# Side-chain changes in a nanobody against a Hoeflea TfoX N-terminal domain-containing protein

Target sequence: MPADLAPRIRSLLADTPHIAEVRMFGGLCFTLNGHMLCADSHTGQLLLRLSAADHQAALGRPGVSPMVMRGRPMAGYLYVARSELAEDAALERWIAMAVAHVSALPPKKSRKKAAAAG

Starting nanobody (VHH) sequence: DVQLVESGGGLVQPGGSLRLSCAYSGSTDGILLLDWYRQAPGKERELVAGINAAADSTADSTNYADSVKGRFTISRDSAKNTVYLQMNSLKPEDTAVYYCNAFAEEFGIFYDYWGQGTQVTVSS

Structure prediction before any mutation:
């Protein structure tokens, strides 16, 4: 069985500030500054948020497909099959691309800051 | 949270035109899609037209239902936080409640937000 991605991703992000984990539909999402960074889905794919340029450049590679919502591909949201992530170096490169993009986004304004303060 | 308010519906004769507006507000930085849907009585809600609102798109990724291509045009004015649906050459089968929809990502979760709808009636 392929190794769980979540512990490997958590290890890769150990020194990255402002990471949070969010549970979703049998999977785990990592956020950076309140933005979705990546999600380990129960369907055997890793969802990544990349720049539009990196997303476009990655299309055509094995095990890579866009996230499709309502019949429409979502720019910047890319699935990578777990079979392509067996090597730690491969997972690290994909995660680094996502971190580079998401860390450059303005942090989300957080209404939960009032809740977190309580 | 994203709030959506539609306007511009009404009664119009076949062959006529209407322009619908949808003002969106609130947590708009996570919006990915801005769409118009419609629902006729006894039918399921269907996509009419949509805009990919992703920040990196320089070619507007618009989609249209086949039944409205060439007659309807979706557009947006980002400075006014408003999306429009220009409806030309209206037919009785376009009669429906039209809904504005925003699909957004907020803190790692995807959400749908809907307006209250505006009625369009095409009748002689």
């Amino acid at each position: 069985m392929p190794a769980d991605l979540a512990p490997r991703i958590r290890s890769l992000l150990a020194d990255t500030p402002h990471i949070a984990e969010v549970r979703m539909f049998g999977g785990l999402c990592f956020t950076l500054n309140g933005h979705m960074l990546c999600a380990d889905s129960h369907t055997g794919q890793l969802l990544l948020r990349l720049s539009a340029a990196d997303h476009q450049a990655a299309l055509g590679r094995p095990g890579v497909s866009p996230m499709v919502m309502r019949g429409r591909p979502m720019a910047g949201y890319l699935y990578v099959a777990r079979s392509e992530l067996a090597e730690d170096a491969a997972l690290e490169r994909w995660i680094a691309m996502a971190v580079a993009h998401v860390s450059a986004l303005p942090p989300k304004k957080s209404r939960k800051k009032a809740a977190a303060a309580g | 949270d994203v709030q959506l308010v539609e306007s511009g519906g009404g009664l119009v004769q076949p062959g006529g035109s209407l322009r619908l507006s949808c003002a969106y507000s609130g947590s708009t930085d996570g919006i990915l899609l801005l769409d118009w849907y419609r629902q006729a009585p006894g039918k399921e809600r269907e996509l009419v037209a949509g805009i990919n609102a992703a920040a990196d798109s320089t070619a507007d990724s618009t989609n249209y239902a086949d039944s409205v291509k060439g007659r309807f045009t979706i557009s947006r004015d980002s400075a006014k936080n408003t999306v429009y649906l220009q409806m030309n050459s209206l037919k009785p089968e376009d009669t429906a409640v039209y809904y504005c929809n925003a699909f957004a990502e907020e803190f790692g979760i995807f959400y749908d937000y809907w307006g209250q709808g505006t009625q369009v009636t095409v009748s002689s």

The site on this Hoeflea protein combines a largely hydrophobic surface (V22, M24, M36, L47, M67, Y77), a loop rich in methionine and arginine (M69 to G76), and the basic residues R49 and K108. In the starting binder, L32 and L33 of CDR1 and F103 and F110 of CDR3 make nonpolar contacts, while D35, E105 and D112 form salt bridges. Numbering is sequential along each chain and follows no antibody scheme.

All structures and effects on binding are computed, and none has been tested experimentally. Each design is made from, and compared with, the best one so far, called the baseline.

## E106D/D112V

Following E106D/D112V, the binder is predicted to bind the target more weakly. In CDR3, D106 forms a salt bridge with target K108, which E106 only grazes. Valine at binder position 112, however, cannot keep the salt bridge to target R70. The new ion pair apparently does not make up for the old one, and the starting design remains the baseline.

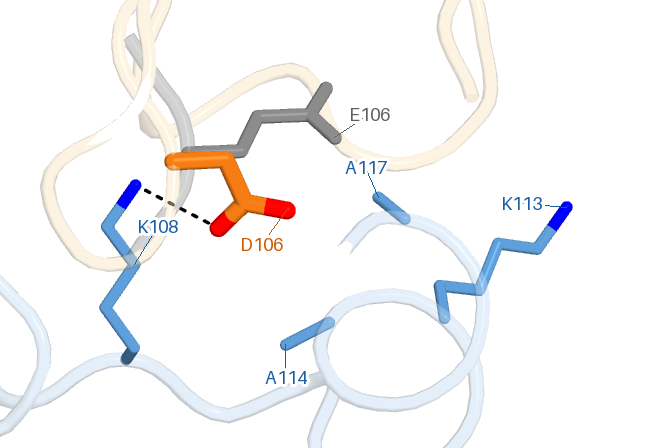
E106D near target K108, K113, A114 and A117, with the old side chain in gray, the new one in orange and target residues in blue. These views use one predicted model apiece and draw its polar contacts as dashes; some don't hold up in repeat predictions, and the text doesn't count them.

## N52T/D112A

The modeled interaction between the target and the N52T/D112A variant suffers. In CDR2, threonine loses the marginal contact of N52 with target P73 and A75. Binder A112 gives up the salt bridge to target R70, and the pose shifts. This loss is shared with the previous design, suggesting that the D112 carboxylate matters, although neither design isolates it.

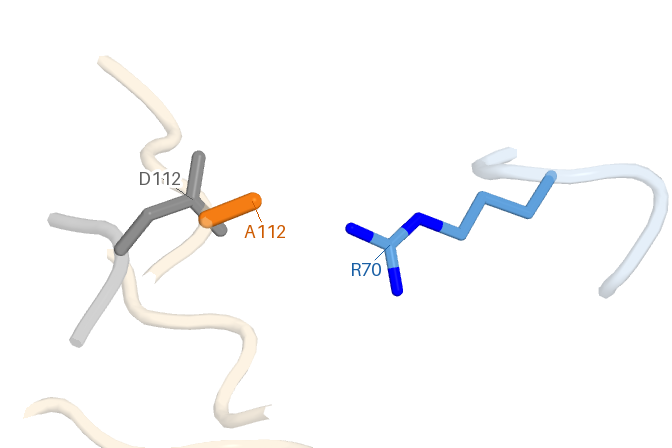
D112A beside target R70.

## F110K/D112E

Introduced into the binder, F110K/D112E gives a predicted affinity that is severely compromised. In the baseline, F110 rests against target M36, M67 and Y77, and D112 pairs with target R70. The variant cannot be placed reliably, so its contacts are unknown. Because glutamate preserves the charge at 112, a lysine facing a hydrophobic surface is the likelier cause, though the longer acid may contribute.

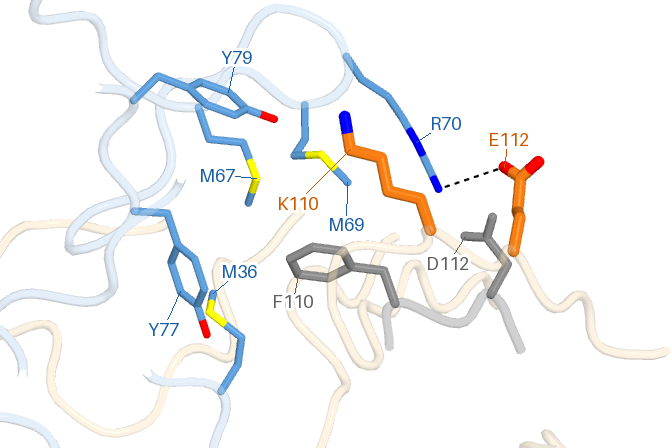
F110K/D112E with target M36, M67, M69, R70, Y77 and Y79.

## N52Q/N101I

Predicted binding after N52Q/N101I is better than that of the baseline. Glutamine, one methylene longer than asparagine, reaches from CDR2 to lie against target M74 and hydrogen-bond to the backbone of A75. In CDR3, I101 forfeits a hydrogen bond to target R70, and in the shifted pose binder D35 also loses its bridge to that arginine. The glutamine contacts plausibly outweigh these losses. This design becomes the baseline.

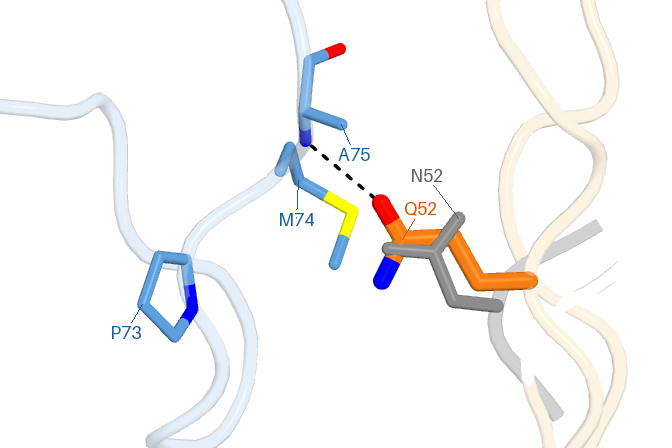
N52Q beside target P73, M74 and A75.

## A53I/A55I/I101N

The triple change A53I/A55I/I101N in the binder strengthens computed binding to the target. In CDR2, I55 packs against target A52 and A75, whereas the smaller alanine only brushes the target. Binder position 53 makes no lasting contact before or after. The restored N101 regains its hydrogen bond to target R70, which binder Y37 also engages as the pose adjusts. Both added packing and recovered polar contact may contribute, and all three changes enter the baseline.

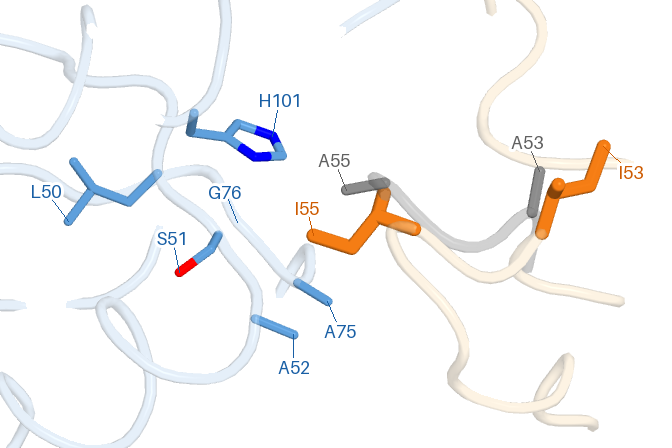
A55I and A53I with target L50, S51, A52, A75, G76 and H101.

## F107L/I109M/F110V

If the binder is changed by F107L/I109M/F110V, it is expected to bind the target far less strongly. In CDR3, residue 107 moves from target G34 and K108 to V22, M24 and C29, and residue 109 moves from target V22 to M24. Binder V110 touches target M67 and M69 but no longer M36, L47 or Y77. The pose shifts, and binder E105 loses hydrogen bonds. All three replacements are nonpolar, so side-chain size and shape appear to matter here as well as hydrophobicity.

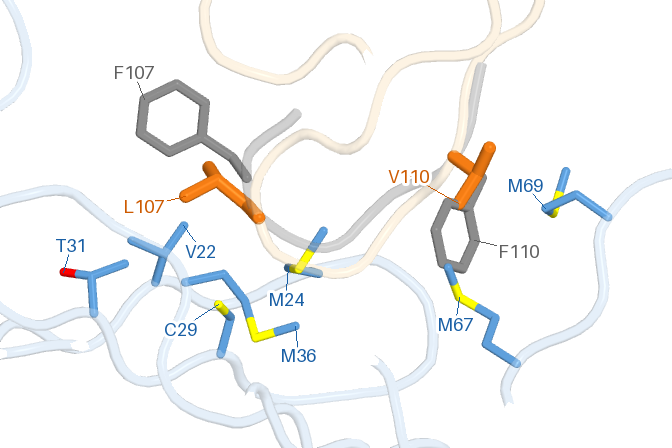
F107L and F110V with target V22, M24, C29, M36, M67 and M69, the old binder superposed on the new pose.

## Q52N/I55A

Following Q52N/I55A, the binder is predicted to bind more weakly. Binder N52 keeps a hydrogen bond to the backbone of target P73 but loses M74 and A75, while binder A55 no longer packs against target A52 and A75. Since I53 and N101 are unchanged, this reversion supports the value of the longer CDR2 side chains as a pair. The baseline retains Q52 and I55.

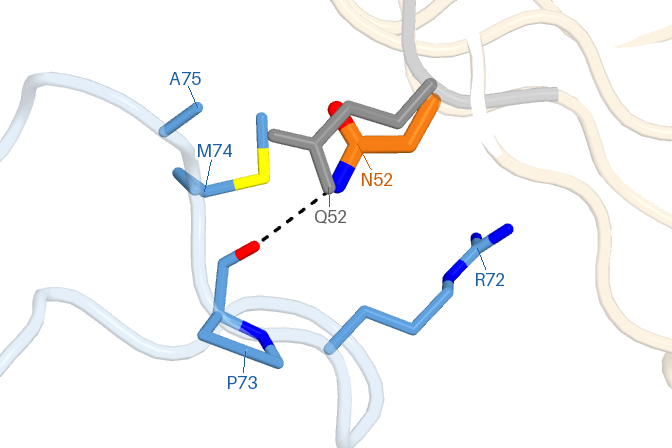
Q52N beside target R72, P73, M74 and A75.

## L32I/G50L

The computed interaction between the target and the L32I/G50L variant suffers. In CDR1, the β-branched I32 keeps target Y77 but loses M74. In CDR2, L50 presses against target R72, which glycine hardly reaches, and that arginine loses its packing with binder L33 and its salt bridge with D35. The added bulk may crowd out the arginine's existing partners, though the lost methionine contact could also be responsible.

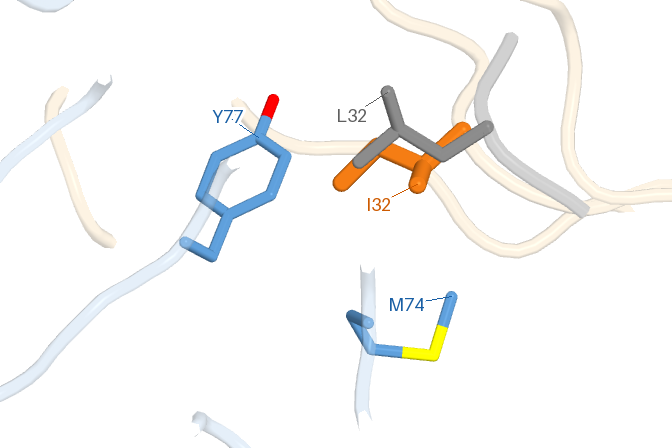
L32I beside target M74 and Y77.

## F103G/E106L

Introduced into CDR3, F103G/E106L gives a predicted affinity that is roughly conserved. Glycine gives up most of the contact that F103 makes with target M69 and M74, while L106 finds target A114. In the shifted pose, binder L33 covers target M69 and binder D29 pairs with target R111. Binder E105 loses its salt bridge to target R49 but hydrogen-bonds to Y77. These exchanges seem to cancel, suggesting that the ring at 103 is dispensable. The baseline is unchanged.

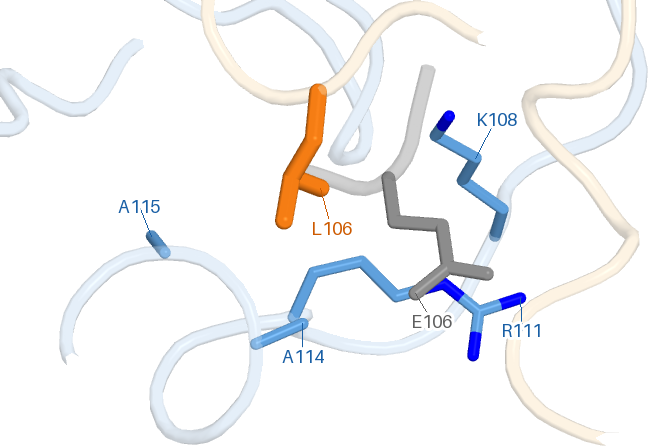
E106L near target K108, R111, A114 and A115.

## G108L/I109V

Modeled binding after G108L/I109V is far worse than that of the baseline. G108 of CDR3 lies in light contact with target M24, C29, T31 and M36. Leucine here packs against target M24, M36, A39 and L47, but binder E105 loses both its hold on M36 and its salt bridge to R49. The shorter V109 also loses target V22. A side chain at 108 may prevent the loop from seating properly, despite the packing it adds.

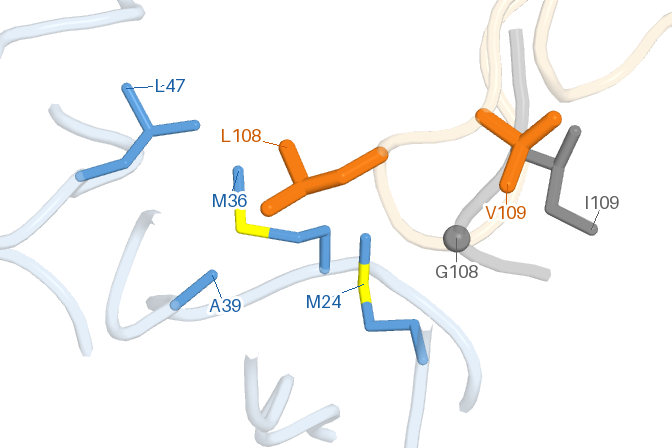
G108L/I109V with target M24, M36, A39 and L47, the old binder superposed on the new pose.

## G50D/E105P/F107Y

The combined CDR2 and CDR3 change G50D/E105P/F107Y greatly weakens predicted binding. No reliable complex emerges, so any explanation rests on the baseline contacts. Proline removes the carboxylate that pairs binder E105 with target R49 and K108, and it constrains the loop backbone. That is a plausible cause, but it cannot be separated from adding an aspartate near target R72 or a hydroxyl to the ring that meets target G34 and K108.

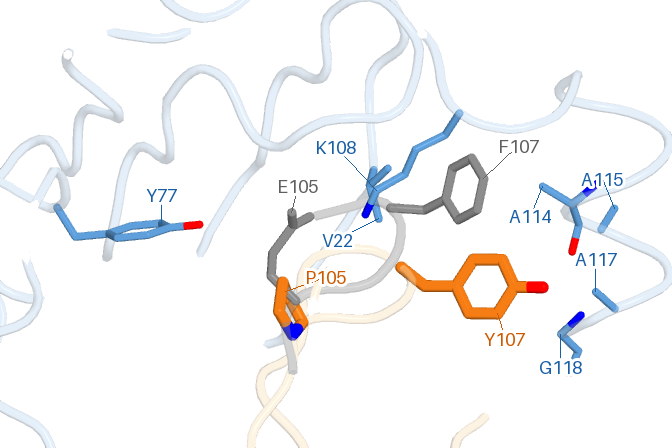
F107Y and E105P with target V22, Y77, K108 and A114, the variant superposed on the baseline pose.

## L32F/L33W/G108S

If the binder is changed by L32F/L33W/G108S, it is expected to bind much less strongly. In CDR1, F32 retains target M74 and Y77, and W33 adds target M69 and R70 to the leucine's contacts with R72 and M74. Binder S108, like glycine, makes only slight contact. Elsewhere, binder Q52 loses target M74 and A75, and binder Y37 loses its hydrogen bond to R70. The larger rings may disturb the fit around this target loop, although a cost from serine cannot be excluded.

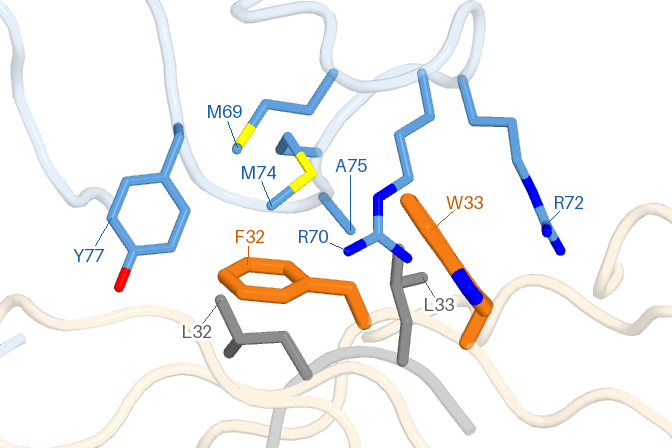
L33W and L32F with target M69, R70, R72, M74, A75 and Y77.

## F103L/F107Y

Following F103L/F107Y, the binder is predicted to bind about as strongly as before. In CDR3, L103 keeps target M69 but not M74, and Y107 leaves target G34 and K108 for V22, M24, C29 and T31. As the pose shifts, binder E105 exchanges hydrogen bonds with target M36 and K108 for one with Y77. The pair appears to substitute comparable contacts for the old ones and is not carried forward.

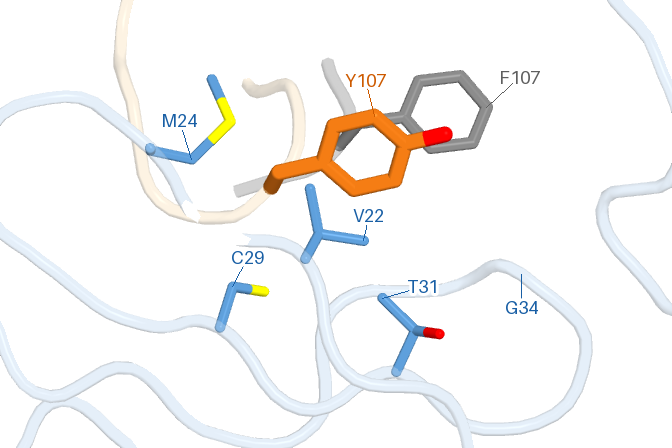
F107Y with target V22, M24, C29, T31 and G34, the old binder superposed on the new pose.

## D35M/G108W

The predicted interaction between the target and the D35M/G108W variant suffers greatly, and no dependable binding pose is found. Methionine cannot reproduce the salt bridge from D35 of CDR1 to target R72. Tryptophan introduces the largest side chain where CDR3 already skims target M24, C29, T31 and M36. Lost charge pairing, steric crowding or both could account for the result.

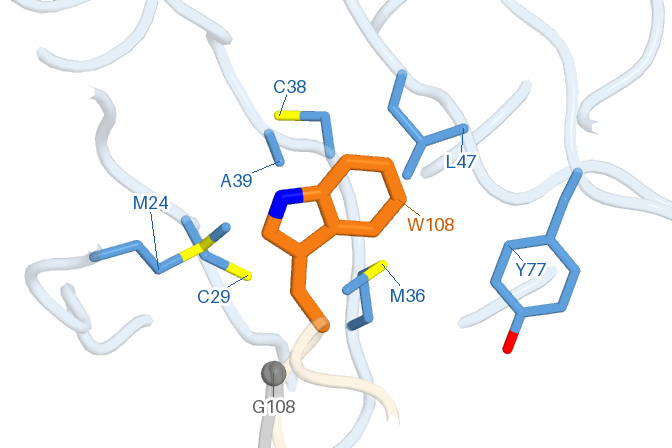
G108W with target M24, C29, M36, C38, A39, L47 and Y77, the variant superposed on the baseline pose.

## A54G/F103L

Introduced into the binder, A54G/F103L gives a computed affinity that is improved. In CDR3, L103 lies against target M69 and R70, where phenylalanine meets M69 and M74. Binder E105 gains packing and a hydrogen bond with target Y77 while losing its bond to the M36 backbone. Position 54 in CDR2 has no persistent target contact in either form, though glycine may ease the loop's conformation. F103L gives no net gain alongside F107Y, and the contacts do not settle which change helps here. Both are kept.

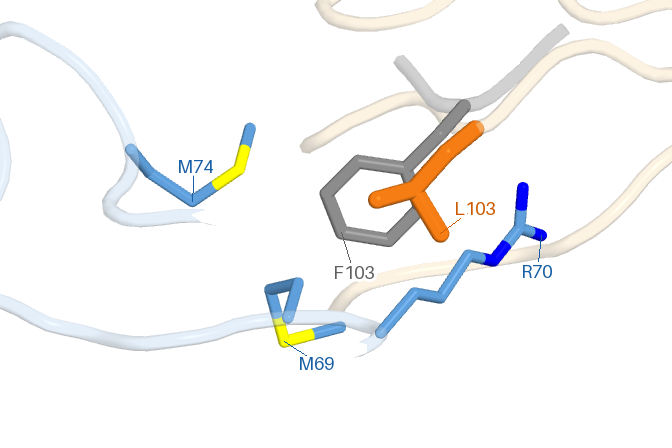
F103L beside target M69, R70 and M74.

## The resulting design

The best design differs from the start by N52Q/A53I/A54G/A55I/F103L. It is predicted to bind far better than the starting nanobody, and its interface is modeled with confidence.

Final sequence: DVQLVESGGGLVQPGGSLRLSCAYSGSTDGILLLDWYRQAPGKERELVAGIQIGIDSTADSTNYADSVKGRFTISRDSAKNTVYLQMNSLKPEDTAVYYCNALAEEFGIFYDYWGQGTQVTVSS

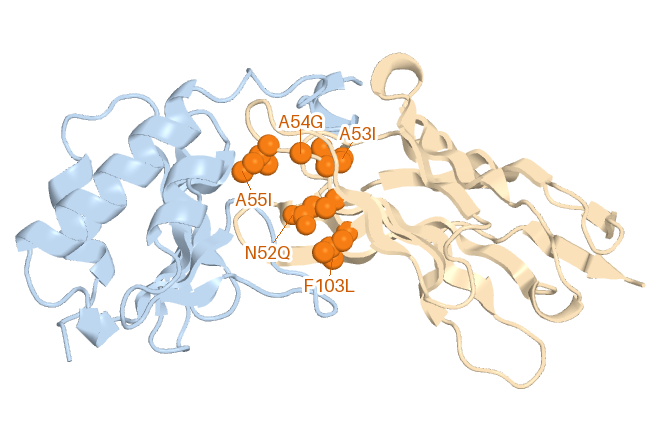
The final complex, with the target in pale blue, the binder in pale orange and side chains that differ from the start as orange spheres.

## What the target asks of a binder

The predictions favor acidic and polar partners for the target's arginines. In the final complex, binder D35 pairs with target R70 and R72, D112 and N101 engage R70, and E105 bridges to R49 while contacting Y77. The partners of E105 can vary, and its hydrogen bond to the target M36 backbone appears dispensable.

The favored nonpolar contacts come from leucines at binder positions 32 and 33 around target M74, and from F110 against target L47, M67, M69 and Y77. Binder F107 and I109 cover the surface around target V22 and M24, and leucine suffices at 103. In CDR2, the predictions favor reach: glutamine at 52 to bond with the backbone of target P73 and A75, together with isoleucine at 55 to pack against target A52 and A75.

The models argue against replacing binder G108, F110 or D112, removing the acids at 35 or 105, and adding bulk at 32, 33 or 50. These changes appear only in combinations, so their individual costs are inferred. Across the series, extra packing is no guarantee of stronger predicted binding when it displaces existing polar contacts.